# Shaping a nanobody against an HMA domain

The target is an HMA domain-containing protein from Mageeibacillus indolicus: MSLFGIKPNNNKYEITLHVKGMMCSHCEAMVNKALDVIPGIISHSAAAATGEVRIIAGEVLSEEMLAGAVTGLGYQLIDYQIRKL

The starting binder is a 122-residue nanobody (VHH): QVQLVESGGGLVQAGGSLRLSCAASGSISFIIYSGWYRQAPGKQRELVAVINFQGFARYADSVEGRSTISSDNAKNTVYLQLSSLKPEDTAVYYCNADILLRGDPSGLHEYWGQGTQVTVSS

In silico complex, binder last:
Amino acid sequence: MSLFGIKPNNNKYEITLHVKGMMCSHCEAMVNKALDVIPGIISHSAAAATGEVRIIAGEVLSEEMLAGAVTGLGYQLIDYQIRKL
Amino acid sequence: QVQLVESGGGLVQAGGSLRLSCAASGSISFIIYSGWYRQAPGKQRELVAVINFQGFARYADSVEGRSTISSDNAKNTVYLQLSSLKPEDTAVYYCNADILLRGDPSGLHEYWGQGTQVTVSS
């Protein structure tokens, strides 16, 4: 099996979500708190002004998993992009 | 004004189980995140388990495999089931939640319960 699956901190991914509907003063905080619990996320930030949510993860996190956090708060996921760092 | 009320603590023998409950009351619009922390004598407060509104949960390594956090969002209540209890699980357990209050312009607020004692005897 791959030795690369045993290297924590060497497998990092940047996931960028573009989200529609974050128009309230608390929207960023709600998104950030939802993401705080999701396994595999190292850091995250949400910007209501641009609709961008940026995630650093130690593993690939699926669009479906992350879409749930956004849509469950009443927002719409427009785009999901992932790249290995 | 929000009040978190814990219940279910007490004395239990090693190997036993407990279910802790934390009910939130007040003018609550939405609970985004809640969980349990504990503090043993002479130690810092540490995370036990947290859950978000979607049901995603994270556990401290010390209780993973022996604990389950769950929530009933309709009742604004979070539960912690502890099993295979050990004397080192002895601590005061605190409920914690991030809550959006109805009609509060200052936004999302963090609340803590008063704590409930769990004592595991050998």

The site is a largely helical surface, formed by the target's residues from about H26 to P39 and from M65 to L73. It mixes nonpolar side chains, such as M30, V37 and L73, with the charged K33 and exposed backbone groups. At the start, the binder's CDR1 meets target M30, K33, V37 and L73, while CDR2 spans both segments. In CDR3, D98 forms a salt bridge with target K33 and L100 rests against target H26.

Residues are numbered sequentially along each chain, not by an antibody scheme. Every mutation is in the binder, and each round is compared with the parent, the best design up to that point. All structures and binding effects here come from computation, not measurement.

## The CDR1 and CDR2 face

With R58K, in round 1, the binder is expected to bind about as tightly as before. R58 hydrogen bonds to the backbone of target D36 and packs against target V37, and lysine does both too. Either long, basic side chain seems able to reach this backbone. The parent keeps R58.

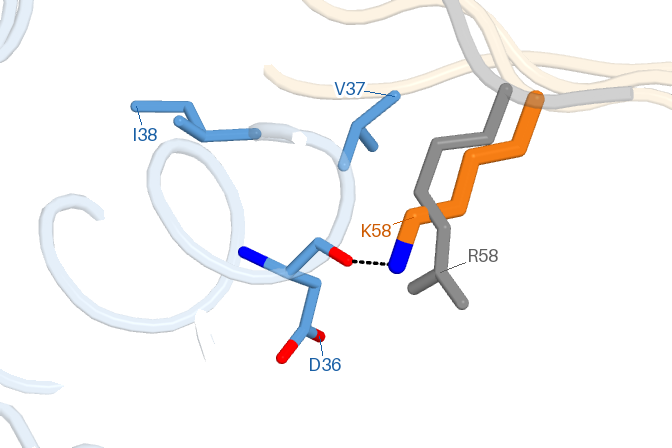
R58K beside target D36, V37 and I38, with the old side chain in gray, the new one in orange and target residues in blue. Only one of the repeated predictions is pictured each time, with dashes for its possible hydrogen bonds; the description keeps to bonds found in a majority of the models.

In round 2, F30V in CDR1 is predicted to disfavor binding. The F30 ring lies against target L73, whereas the variant cannot be placed on the target with confidence. Valine is also hydrophobic, but may be too short to cover the leucine. F30 stays.

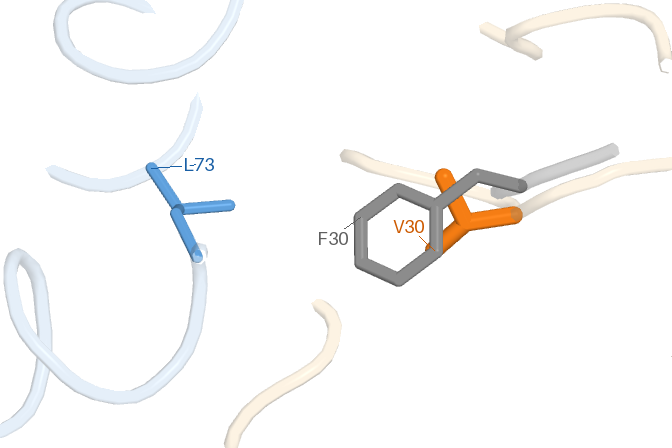
F30V near target L73, with the variant laid onto the parent's pose.

With F53D in place, in round 3, the target is predicted to be engaged less well than by the parent. F53 packs against target A34, G72 and L73, where small residues leave room for a ring. The variant has no reliable pose, plausibly because aspartate brings an unpartnered charge to a nonpolar patch. The mutation is dropped.

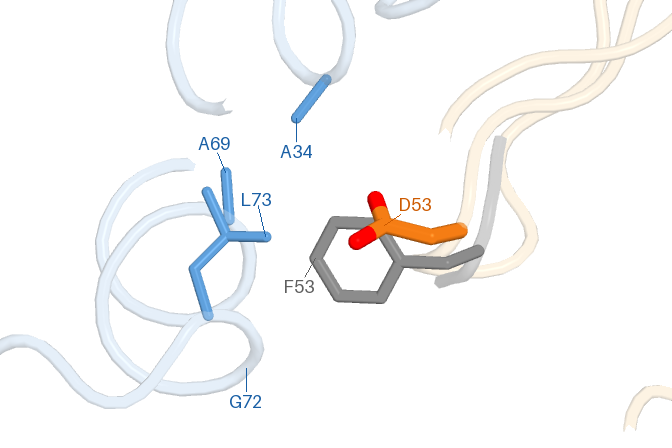
F53D overlaid on the parent's pose, with target A34, A69, G72 and L73.

The V50Y variant of round 4 is expected to lose affinity. Binder V50 meets target V37 in a compact aliphatic contact. With tyrosine, the binding mode becomes uncertain, and a likely reason is that the bulky ring crowds this spot. V50 remains.

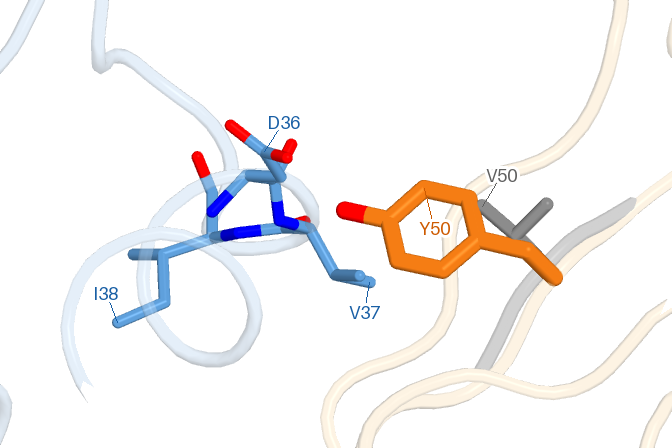
V50Y superimposed on the parent's pose, near target D36, V37 and I38.

With A57P, in round 5, the binder is expected to bind less tightly. A57 only grazes target V37 and P39, so its contacts do little to explain this, and the variant's placement is uncertain. Proline restricts the backbone and removes an amide hydrogen, which could distort CDR2. A57 is retained.

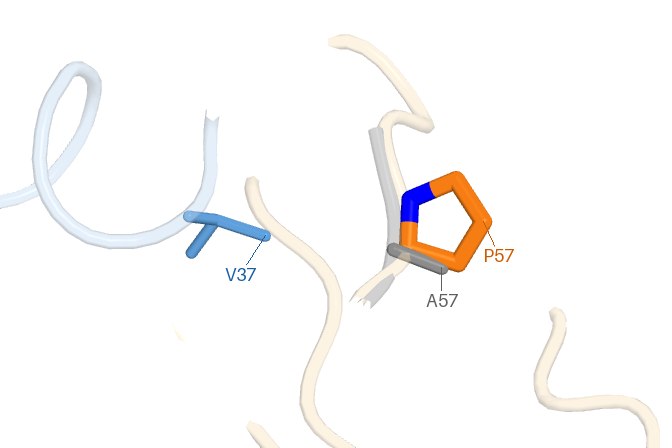
A57P near target V37, shown on the parent's pose.

In round 6, F56Y is predicted to favor binding. Both rings pack against target I38, P39 and M65, so the contacts do not account for the gain. Tyrosine preserves the aromatic surface, and its hydroxyl may suit a partly exposed position. This variant becomes the parent.

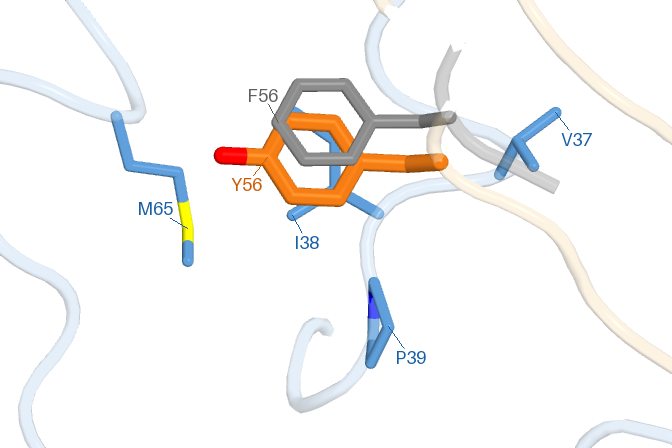
F56Y with target V37, I38, P39 and M65.

With Y33K/I51L/A57L in place, in round 7, the target is predicted to be engaged far less well. In the parent, binder Y33 packs against target K33 and V37, while I51 and A57 merely brush the target. No dependable pose emerges for the variant. A new lysine beside target K33 could cause repulsion, but the two leucines may also disturb CDR2, and the effects cannot be separated. None is kept.

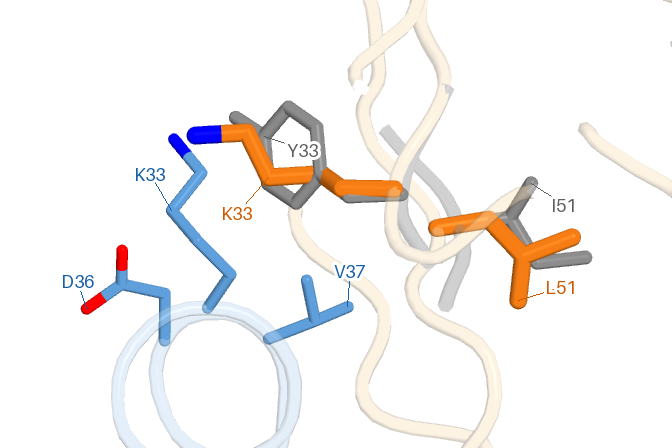
Y33K and I51L laid onto the parent's pose, with target K33, D36 and V37.

## Around target H26 and M30

The G107I variant of round 8 is expected to keep roughly the parent's affinity. Glycine in this CDR3 position hardly reaches target H26, whereas isoleucine packs against it. Elsewhere, binder I32 gains contact with target L73 and binder L100 with target M30, but binder F30 loses its contact with L73. These shifts may offset one another, and the parent is unchanged.

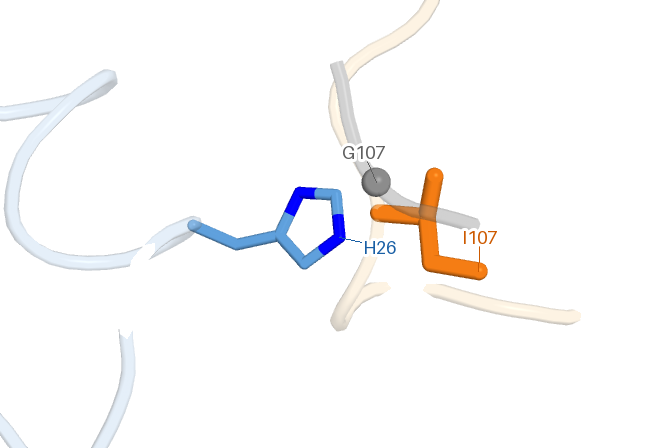
G107I next to target H26.

With I32E/Y56M/R58K, in round 9, the binder is expected to bind far less tightly, and its position on the target is unresolved. In the parent, I32 packs against target M30 and K33, Y56 covers target I38, P39 and M65, and R58 bonds to the target's D36 backbone. R58K alone was neutral, so suspicion falls on the charge placed beside M30, the loss of the ring at 56, or both. The set is discarded.

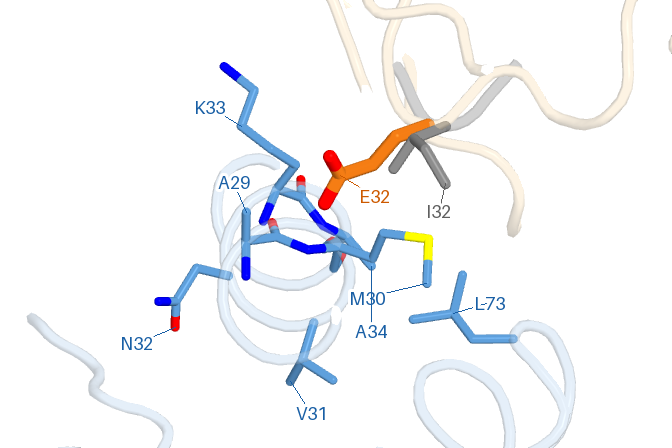
I32E on the parent's pose, with target residues A29 to A34 and L73.

In round 10, V50L/L100T/G107I is predicted to favor binding. L50 maintains the packing on target V37, T100 only skims target M30, as L100 does in the parent, and I107 packs against target H26. Binder Y33 gains a hydrogen bond to target K33, and the backbone of binder L108 gains one to H26, while binder D98 loses its packing against K33. Since G107I alone was neutral, the benefit presumably involves the other mutations or the combination. All three are carried forward.

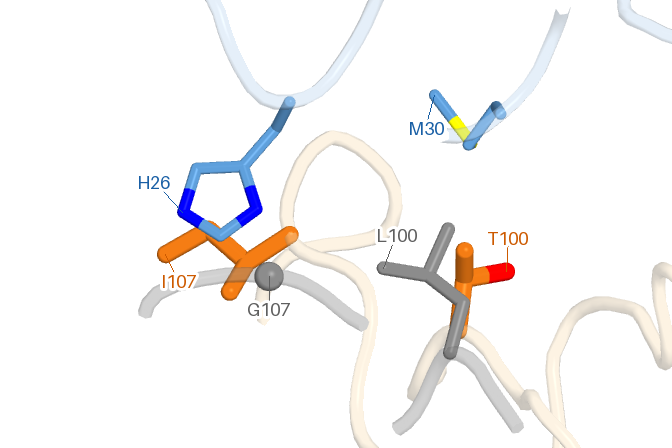
G107I and L100T with target H26 and M30.

## Along the target's helices

With Q54W in place, in round 11, the target is predicted to be engaged much less well. In this parent, Q54 hydrogen bonds to the backbone of target M65 and lies against target G68 and A69. The variant yields no trustworthy pose. Tryptophan is probably too large to sit so close to the helix and make the same bond. Q54 stays.

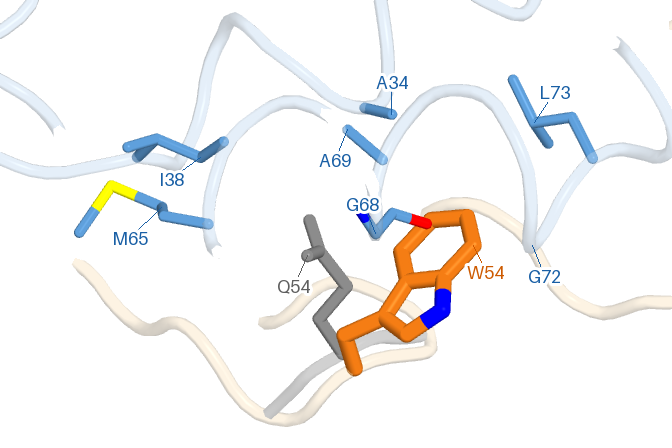
Q54W overlaid on the parent's pose, with target residues including M65, G68 and A69.

The Y33T variant of round 12 is expected to gain a great deal of affinity. Binder Y33 packs against target K33 and hydrogen bonds to it. Threonine gives up that bond but packs against both K33 and V37. Binder I32 now reaches target A34, and binder D98 regains its packing on K33. The smaller side chain may let the surfaces settle closer together, outweighing the lost bond. This is the new parent.

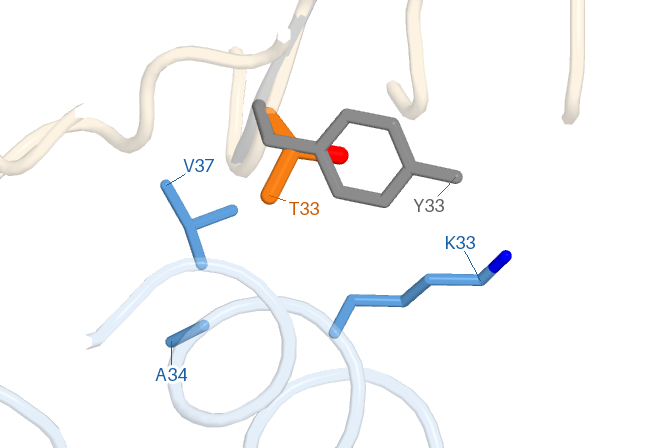
Y33T with target K33, A34 and V37.

With R58K, retested in round 13, the binder is again expected to bind just as tightly. Lysine still reproduces the bond to the target's D36 backbone and the packing on target V37, so the tolerance holds in the altered interface. R58 remains.

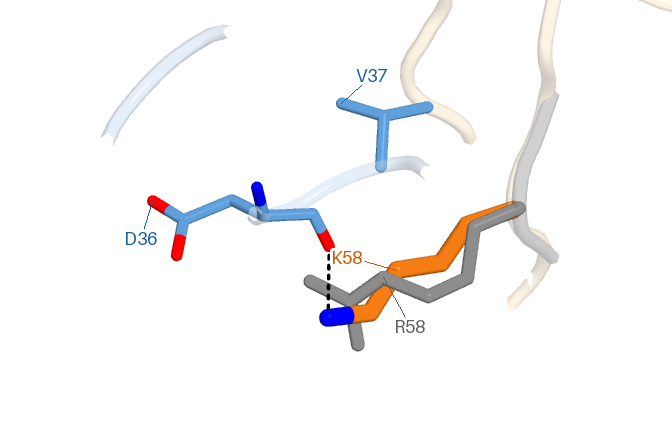
R58K with target D36 and V37.

## CDR3 and the patch around target V37

In round 14, H109Y in CDR3 is predicted to have a neutral influence on binding. Neither histidine nor tyrosine makes a persistent contact with the target, which probably explains the indifference. The parent keeps H109.

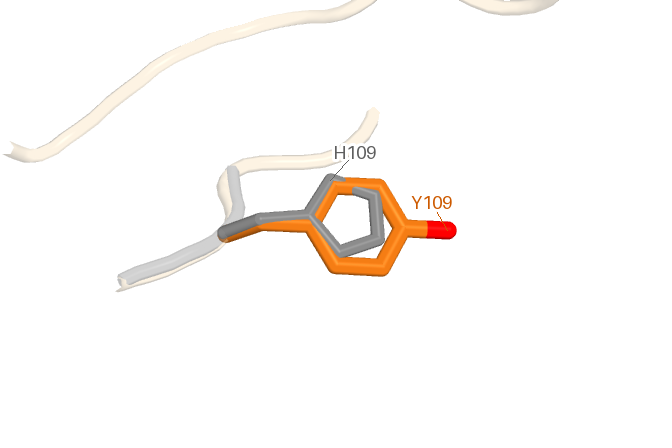
H109Y, with no target residue close enough to be drawn.

With I107L in place, in round 15, the target is predicted to be engaged about as well as by the parent. I107 packs against target H26, while leucine has no stable contact. However, binder P105 now packs against target H26 and M30, and binder T100 against M30. CDR3 appears able to cover this area in more than one way. I107 is retained.

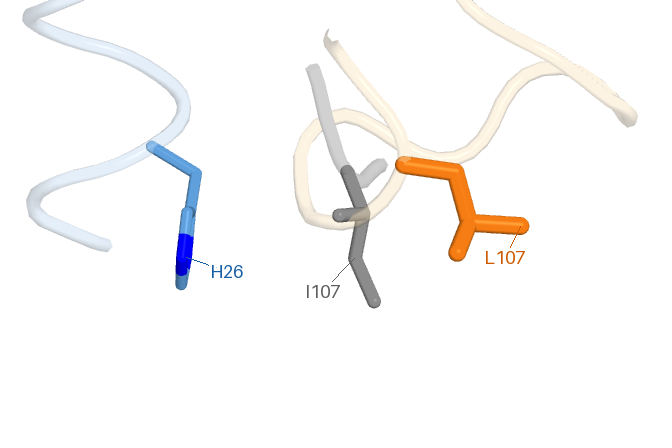
I107L near target H26.

The T33I/L50V/Y56A variant of round 16 is expected to lose affinity. Binder I33 still packs against target K33 and V37, and binder V50 against V37. A56 keeps only target I38, giving up P39 and M65, and binder I32 loses target K33 and A34. Removing the ring is a plausible cause, though the other mutations may contribute. The parent stands.

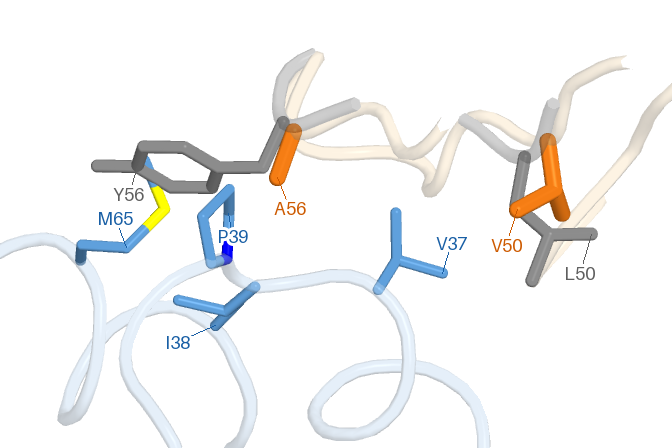
Y56A and L50V with target V37, I38, P39 and M65.

## What the target wants from a binder

The best design is the round 12 variant, which carries Y33T/V50L/F56Y/L100T/G107I. It has a confidently modelled interface and is predicted to bind far better than the starting nanobody.

Its sequence is: QVQLVESGGGLVQAGGSLRLSCAASGSISFIITSGWYRQAPGKQRELVALINFQGYARYADSVEGRSTISSDNAKNTVYLQLSSLKPEDTAVYYCNADITLRGDPSILHEYWGQGTQVTVSS

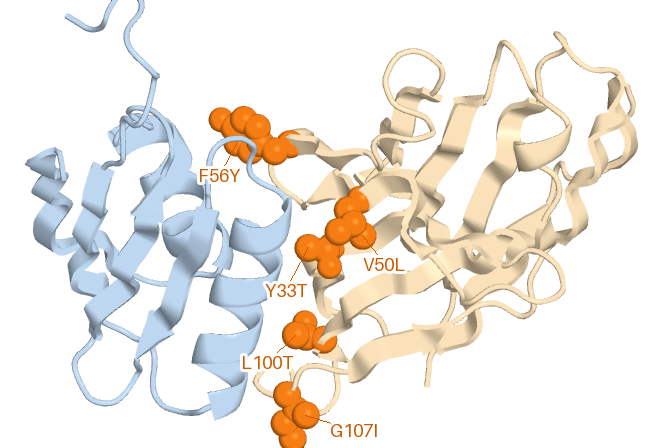
The final complex, with the target in pale blue, the binder in pale orange and side chains that differ from the start as orange spheres.

The predictions favor a close, mostly nonpolar fit around target K33 and V37. Binder position 33 does best with the small threonine, flanked by I32 against target M30, K33 and A34, and by a moderate aliphatic side chain at 50 against V37. Aromatic rings are favored at binder 30 for target L73, at 53 for the patch around target A34 and G72, and at 56, preferably tyrosine, for target I38, P39 and M65.

Polar anchors complete the modelled interface. Binder N52, Q54 and R58 bond to the target backbone at A34, M65 and D36, respectively, with lysine serving equally at 58. Binder D98 pairs with target K33, although neither D98 nor N52 was varied. Binder I107 and the L108 backbone meet target H26, but positions 107 and 109 tolerate the changes tried.

The predictions argue against shrinking F30, placing a charge at 53, putting large rings at 50 or 54, and introducing proline at 57. New charges at 32 or 33 and nonaromatic residues at 56 also look unfavorable, though that evidence comes only from combined mutations.